# Designing a minibinder for a Sphingomonas STAS/SEC14 domain-containing protein

Target sequence: MIAPTYFIEPDAANEFLRLTLTGDWDVAISQRFAADVARTLREMIGQGARPGHLRTLIDMRRKSLLPQNAAAEFAKMVRPDSPSKRIAMLVSGAIHRLQARRMSGERHQVFGSEEAAMAWLMDPSAPPRVFDMAAASAG

Starting binder: MREKFRELFKQYKDLEESGADDEEIFEFFLKLMKAYKDLKEEDGGEEITFRELRKDFDFEDRIDFYIFLIQYDIFVLILLLMNN

Backbone model:
């Protein structure tokens, strides 16, 4: 069993966020992760990252599965109203085969290989989420 | 429900600024996620919910709201995959 941990690797200049999640999480590590993500996002925005242009890779290749009934409920919550440009979820091949269709959306997809995830994330044709933030982001 | 969400969002920000521990903040974050989900369902579309909530926020509240929305999306996706 892999020890539970995470790594948060921001790249504000390229408006890219890498999240690497490992092991079986309990509530405590989930709480710390949420706090660290919020702090990281504030830092990225303060450094010029634009809401609506953020690309996020969530590497979960070494994470546990969600029970099926809970997953169905949360699938309804995954919407394109987030101010993220694209979110790629990188999962094991087995999870990819199980989850790909259910988790696919306009601004989020599930991948079994990092190469495919990054190619999709970095597609220059992907439209940003439109906000009236462009002039106000400098603040 | 929109006014309730705005009230909860304000309480969430106050809780973070008060220096509450991560457990207390996370429990409130989950409550806020559910309130946002319920509001989207009531409004009949995420575009309407996003636009209408944003109208009453000043610049700093808009930034915090955008951070919440990014976290919301990331965490929903993680929760869908994390507990299977």

All structures and binding effects here are computed rather than measured, and the predictions may be mistaken.

## The target's 27–38 helix and nearby surfaces

What does Q71→L do in the binder's fourth helix? Predicted affinity rises, and this variant becomes the incumbent, the design to beat. Glutamine touches target A38 and hydrogen-bonds to the backbone of A34. Leucine gives up that bond and rests against V37 and A38, suggesting that this nonpolar patch values a hydrophobic partner more.

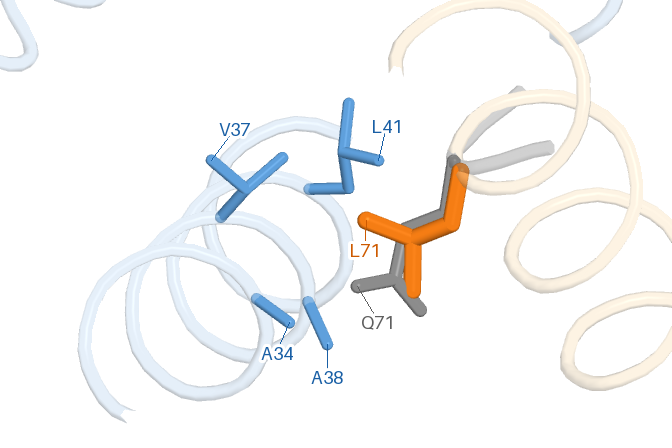
Q71→L beside target A34, V37, A38 and L41, with the old side chain gray, the new one orange and the target's residues blue. Throughout, dashed lines are the polar contacts of just the one model drawn; some don't hold up in repeat predictions, and the text doesn't count them.

How does the incumbent respond to F26→Y + K40→E, both in helix 2? The pair is expected to enhance affinity and is kept. The ring at 26 stays against target S30 and Q31 while trading A34 for V27. Reversing the charge at 40 swaps a salt bridge with target D81 for one with R79. Either edit could be responsible.

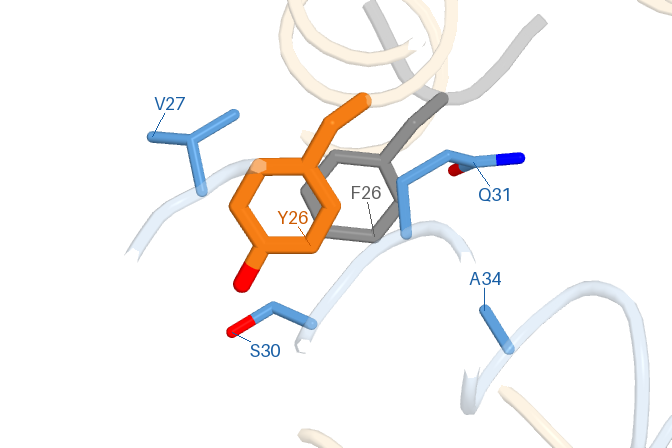
F26→Y with target V27, S30, Q31 and A34.

What follows from N84→Y at the binder's C-terminus? Predicted affinity holds steady, so the incumbent stays. Asparagine hydrogen-bonds to target Q99, whereas tyrosine spreads over L65, I95, L98 and Q99. The broader contact may only compensate for the lost bond.

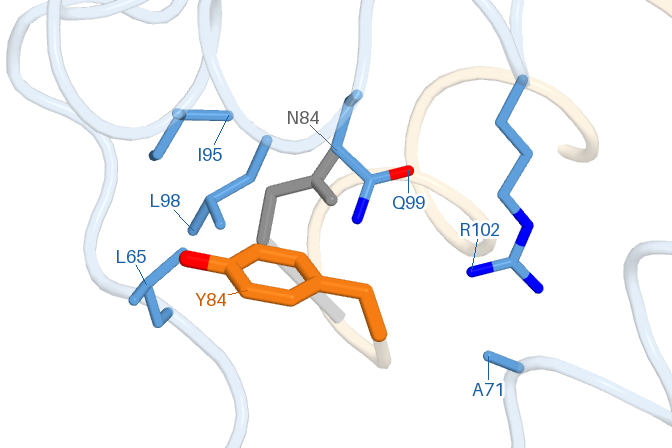
N84→Y, with the old binder laid onto the new pose, near target L65, A71, I95, L98, Q99 and R102.

What about F50→Y + L79→Y, in helices 3 and 4? Together they are expected to help, and both carry forward. Y50 keeps phenylalanine's contact with target F131 and adds a hydrogen bond to the backbone of D132. Where leucine meets only target F74, Y79 also reaches L66 and A70 and hydrogen-bonds to S30. Tyrosine's combination of ring and hydroxyl plausibly suits both sites, though their contributions cannot be separated.

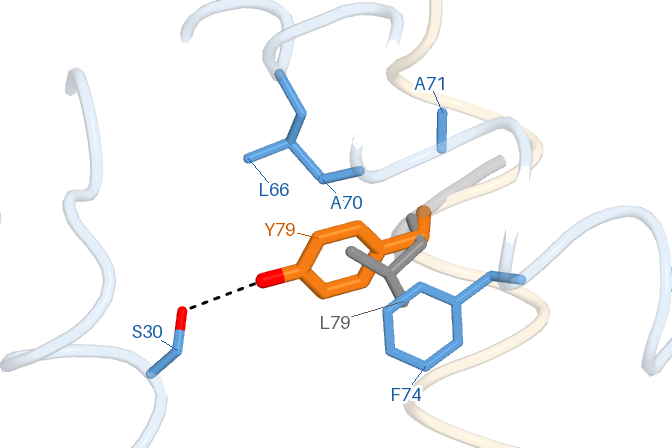
L79→Y among target S30, L66, A70, A71 and F74.

Where does Y26→F + E46→A + V76→S lead? Predicted affinity rises, making this the new incumbent. The restored F26 touches target V27 in place of A34, and S76 keeps target V78 but lets go of M77. Alanine at 46 forfeits salt bridges with target R79 and R129, yet removes a negative charge from beside D81. Relief of that repulsion may contribute, but no edit is isolated.

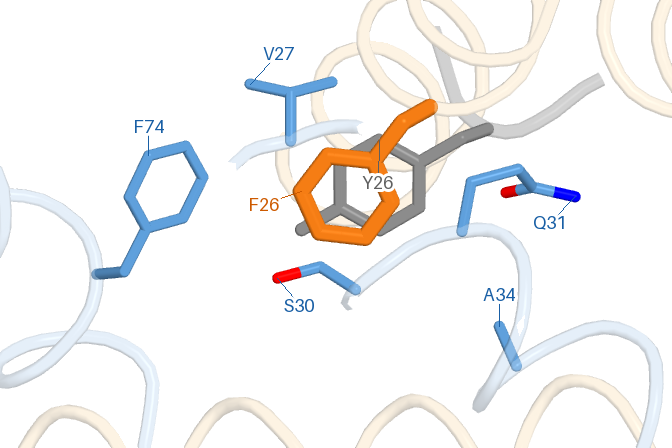
Y26→F with target V27, S30, Q31, A34 and F74.

## Around target L65 and the 71–77 helix

Does M82→Q, at the end of helix 4, matter? It is expected to leave affinity about the same and is not adopted. Methionine touches target M60, K63, L65 and I95, while glutamine lies along K63, L65 and L66. This site appears to accept a flexible side chain whether polar or nonpolar.

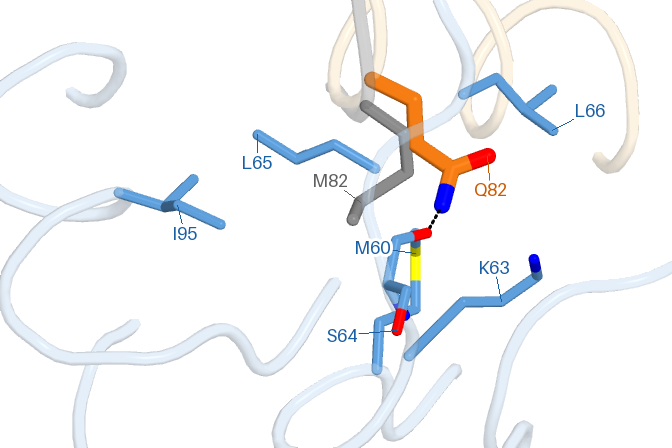
M82→Q near target M60, K63, S64, L65, L66 and I95.

How does M33→Y + E40→D fare in helix 2? Predicted affinity falls sharply, and the incumbent stands. Y33 adds target F74 to methionine's contact with M77. D40 preserves the salt bridge to target R79 but lies less closely against it than glutamate. Binder residues 22, 23 and 25 also lose contacts with the target. A bulky ring or a shortened acid might shift the helix, but the cause is unresolved.

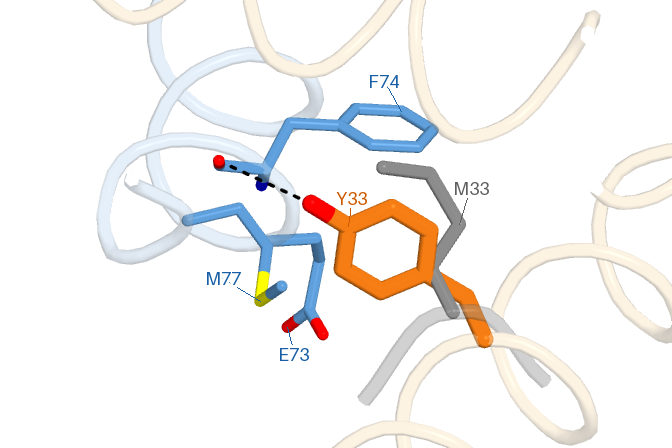
M33→Y beside target E73, F74 and M77.

What happens with L80→G, near the end of helix 4? The edit is expected to enhance affinity and joins the incumbent. Leucine's contacts with target A75, V78 and M103 vanish, and the glycine backbone hydrogen-bonds to R102. Nearby, binder L81 gains target L65, M82 gains Q68, and N83 gains A75. Glycine usually destabilizes a helix, but here the missing side chain may let the tip settle more favorably.

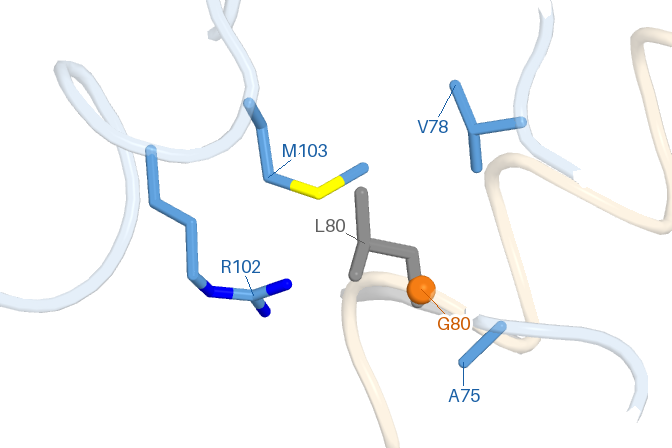
L80→G with target A75, V78, R102 and M103.

## The flanking contacts and the hydrophobic core

What is the effect of D22→W + D64→G? A large drop in affinity is predicted, so neither edit is kept. Tryptophan leaves aspartate's place against target A28 and Q31 for A35. Glycine abolishes the salt bridge from helix 4 to target R42 and may also loosen that helix. Binder E16 picks up a bridge to R42, apparently without making up the loss. Either edit, or both, could be at fault.

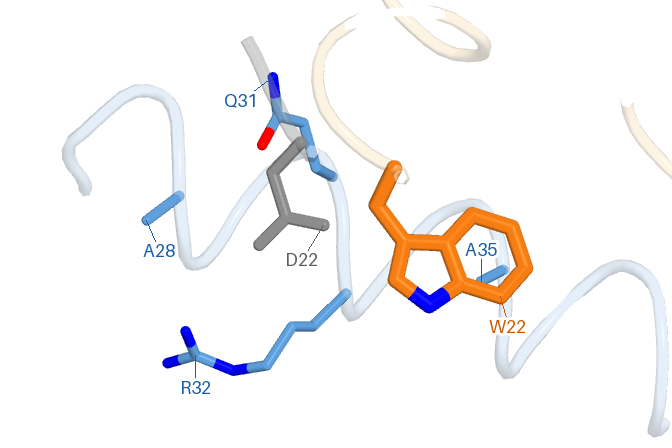
D22→W near target A28, Q31, R32 and A35.

How do the aromatic edits D22→Y + L71→F + L81→F compare with the incumbent? They are expected to hurt greatly and are set aside. Y22 moves off target A28 toward R32 and A35, while F71 meets the same A34 and V37 as leucine. F81 loses target M60 and L65 and reaches V91, I95 and V110. Crowding is plausible, but this variant cannot show which ring would cause it.

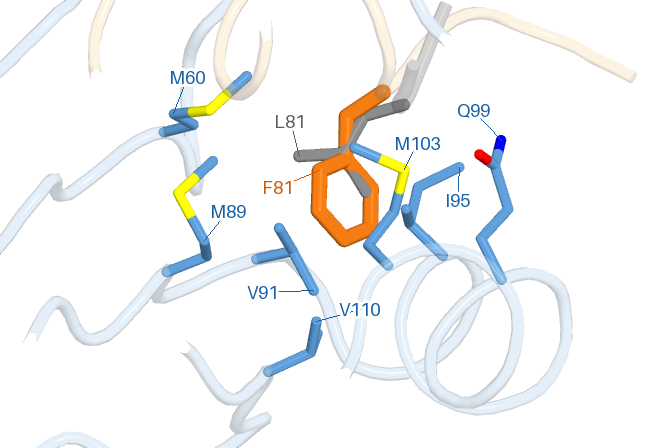
L81→F among target M60, M89, V91, I95, Q99, M103 and V110.

What comes of E40→V + M82→Q? Predicted affinity falls, leaving the incumbent in place. Valine touches target R79 but cannot form glutamate's salt bridge. Q82 keeps target L65, gives up Q68 and hydrogen-bonds to the backbone of L66. Since M82→Q alone is neutral on an earlier incumbent, the lost charge pair is the likelier cause, although the neighboring edit at 80 clouds the comparison.

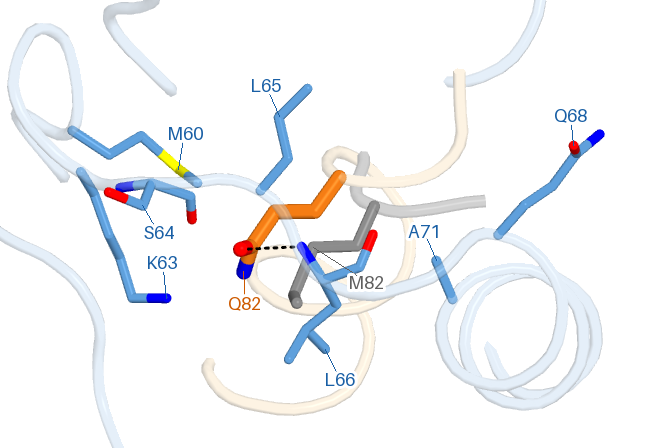
M82→Q with target M60, K63, S64, L65, L66, Q68 and A71.

Does I25→S in helix 2 make a difference? Predicted affinity is essentially unchanged, and the edit is dropped. Serine touches target Q31 just as isoleucine does, so this polar neighbor seems not to need a large hydrophobic partner. Binder K34 loses its salt bridge to target E73 without an evident net cost.

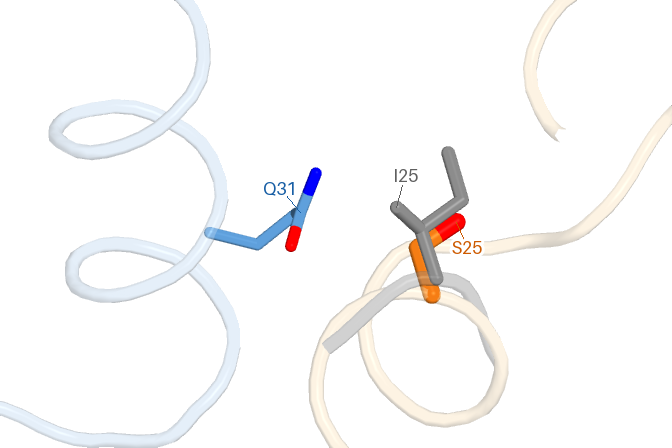
I25→S next to target Q31.

What about D22→S + N83→L? The pair is expected neither to help nor to hurt, so the incumbent remains. Serine keeps aspartate's contacts with target A28 and Q31, suggesting that size may matter more than charge at 22. Residue 83 moves from target A75 to the hydrophobic L65 and I95, with no net benefit to the variant.

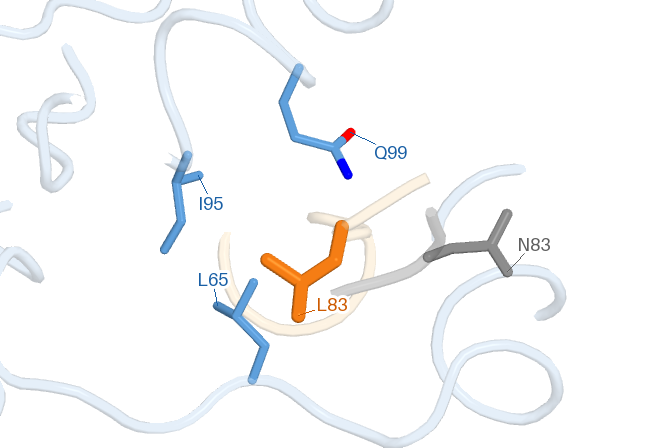
N83→L, with the old binder laid onto the new pose, near target L65, I95 and Q99.

## The target surfaces along helix 4

How does lengthening an acid with D73→E play out? Predicted affinity stays level, and aspartate is retained. D73 forms a salt bridge with target R79 and a hydrogen bond with S82. Glutamate loses the bridge, hydrogen-bonds to S82 and S84, and touches P83 and I87. The loop seems to offer comparable arrangements for either acid.

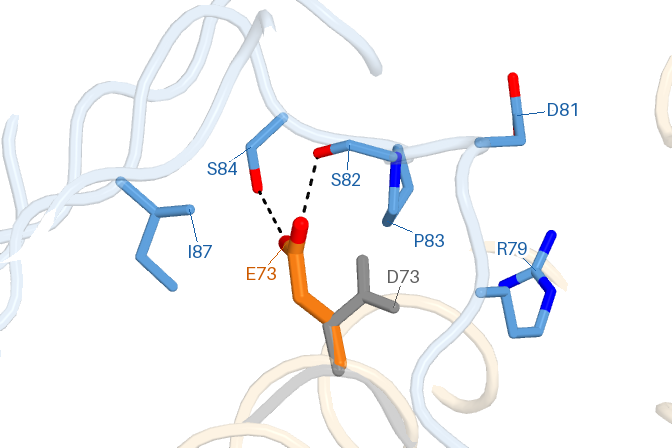
D73→E with target R79, D81, S82, P83, S84 and I87.

What does L71→F do by itself? It is expected to reduce affinity sharply and is rejected. Phenylalanine keeps target A34 and V37 and adds A38, while binder D73 loses its salt bridge to R79. The rigid ring may be too bulky to sit against this helix without disturbing the fit elsewhere. This edit could also suffice to explain the decline of the variant with three aromatic edits.

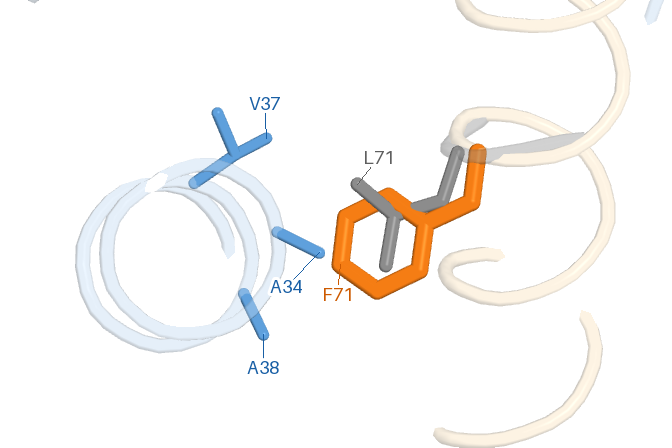
L71→F against target A34, V37 and A38.

Does A46→Q + I67→V + N83→V shift the balance? Predicted affinity hardly moves, and the incumbent is unchanged. Q46 stays by target D81 and adds a hydrogen bond to R79 without bringing back a negative charge. V67 retains isoleucine's contacts with target A38, L41 and R42, while V83 trades A75 for L65. Each edit may be tolerated, or their effects may cancel.

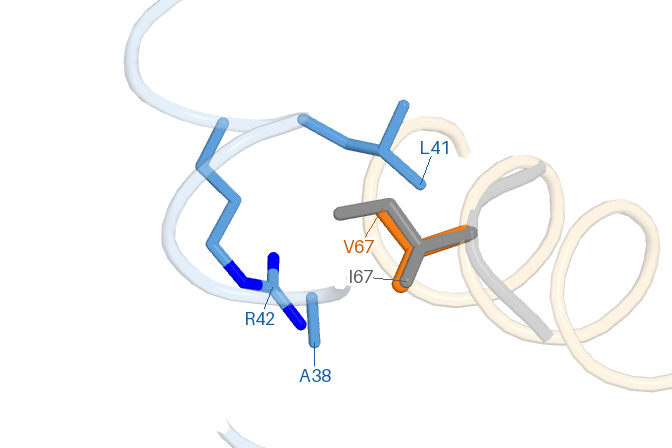
I67→V beside target A38, L41 and R42.

What results from R54→Q + I74→T, in helices 3 and 4? No appreciable change in affinity is expected, so neither is adopted. Glutamine loses arginine's salt bridge to target D132 and only grazes F131 and D132. Threonine keeps target F33 but no longer reaches L19 or I58. Binder Y50 gains a hydrogen bond to target R79, but the contacts do not clearly explain why the losses cost so little.

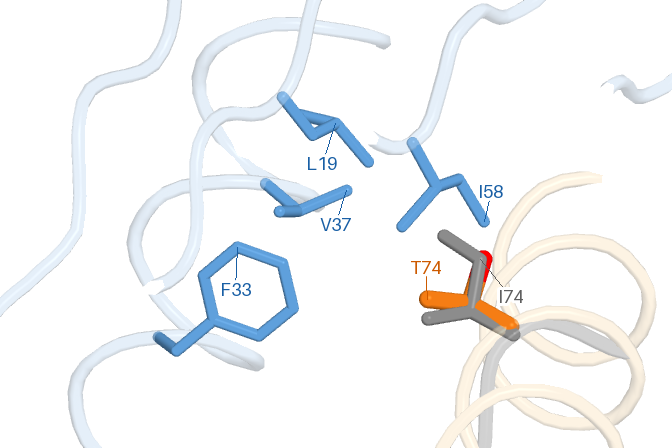
I74→T with target L19, F33, V37 and I58.

## What this target wants from a binder

The best design is the incumbent established by L80→G. It carries K40→E + E46→A + F50→Y + Q71→L + V76→S + L79→Y + L80→G, with position 26 back at phenylalanine. Its predicted affinity is far above that of the starting binder, and its interface is modelled with confidence.

Final binder: MREKFRELFKQYKDLEESGADDEEIFEFFLKLMKAYKDLEEEDGGAEITYRELRKDFDFEDRIDFYIFLILYDIFSLIYGLMNN

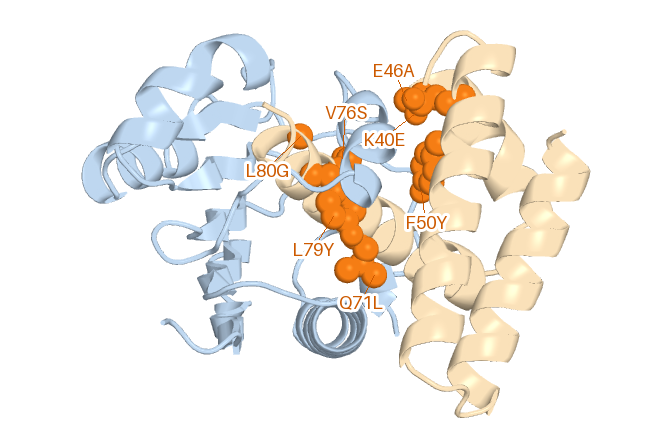
The final complex, with the target pale blue, the binder pale orange and side chains that differ from the start shown as orange spheres.

The predictions favor a largely hydrophobic face on binder helix 4. I67, I70, L71, I74 and F75 cover the target helix around F33–L41, while L77, I78 and L81 reach strand residues including L21, I87 and M89. Several of these binder positions are never varied, so their importance is inferred from structure. The clearest preferences are leucine at 71, over glutamine or phenylalanine, and glycine over leucine at 80, where the backbone meets target R102.

Around this core, the favored design pairs acids with target arginines: E40 and D73 with R79, and D64 with R42. It also has an uncharged residue at 46 beside target D81, a small serine at 76, and tyrosines at 50 and 79 against target F131 and F74. Support for these choices comes mostly from combined edits. Binder positions 25, 82 and 84 tolerate the replacements tried, and extra hydrophobic contact at 83 or 84 brings no predicted gain.

The predictions argue most firmly against phenylalanine at 71. With less certainty, they discourage large rings at 22, 33 and 81, and shortening or removing the acids at 40 and 64. Overall, they favor side chains sized to their sites over those that simply touch more of the target.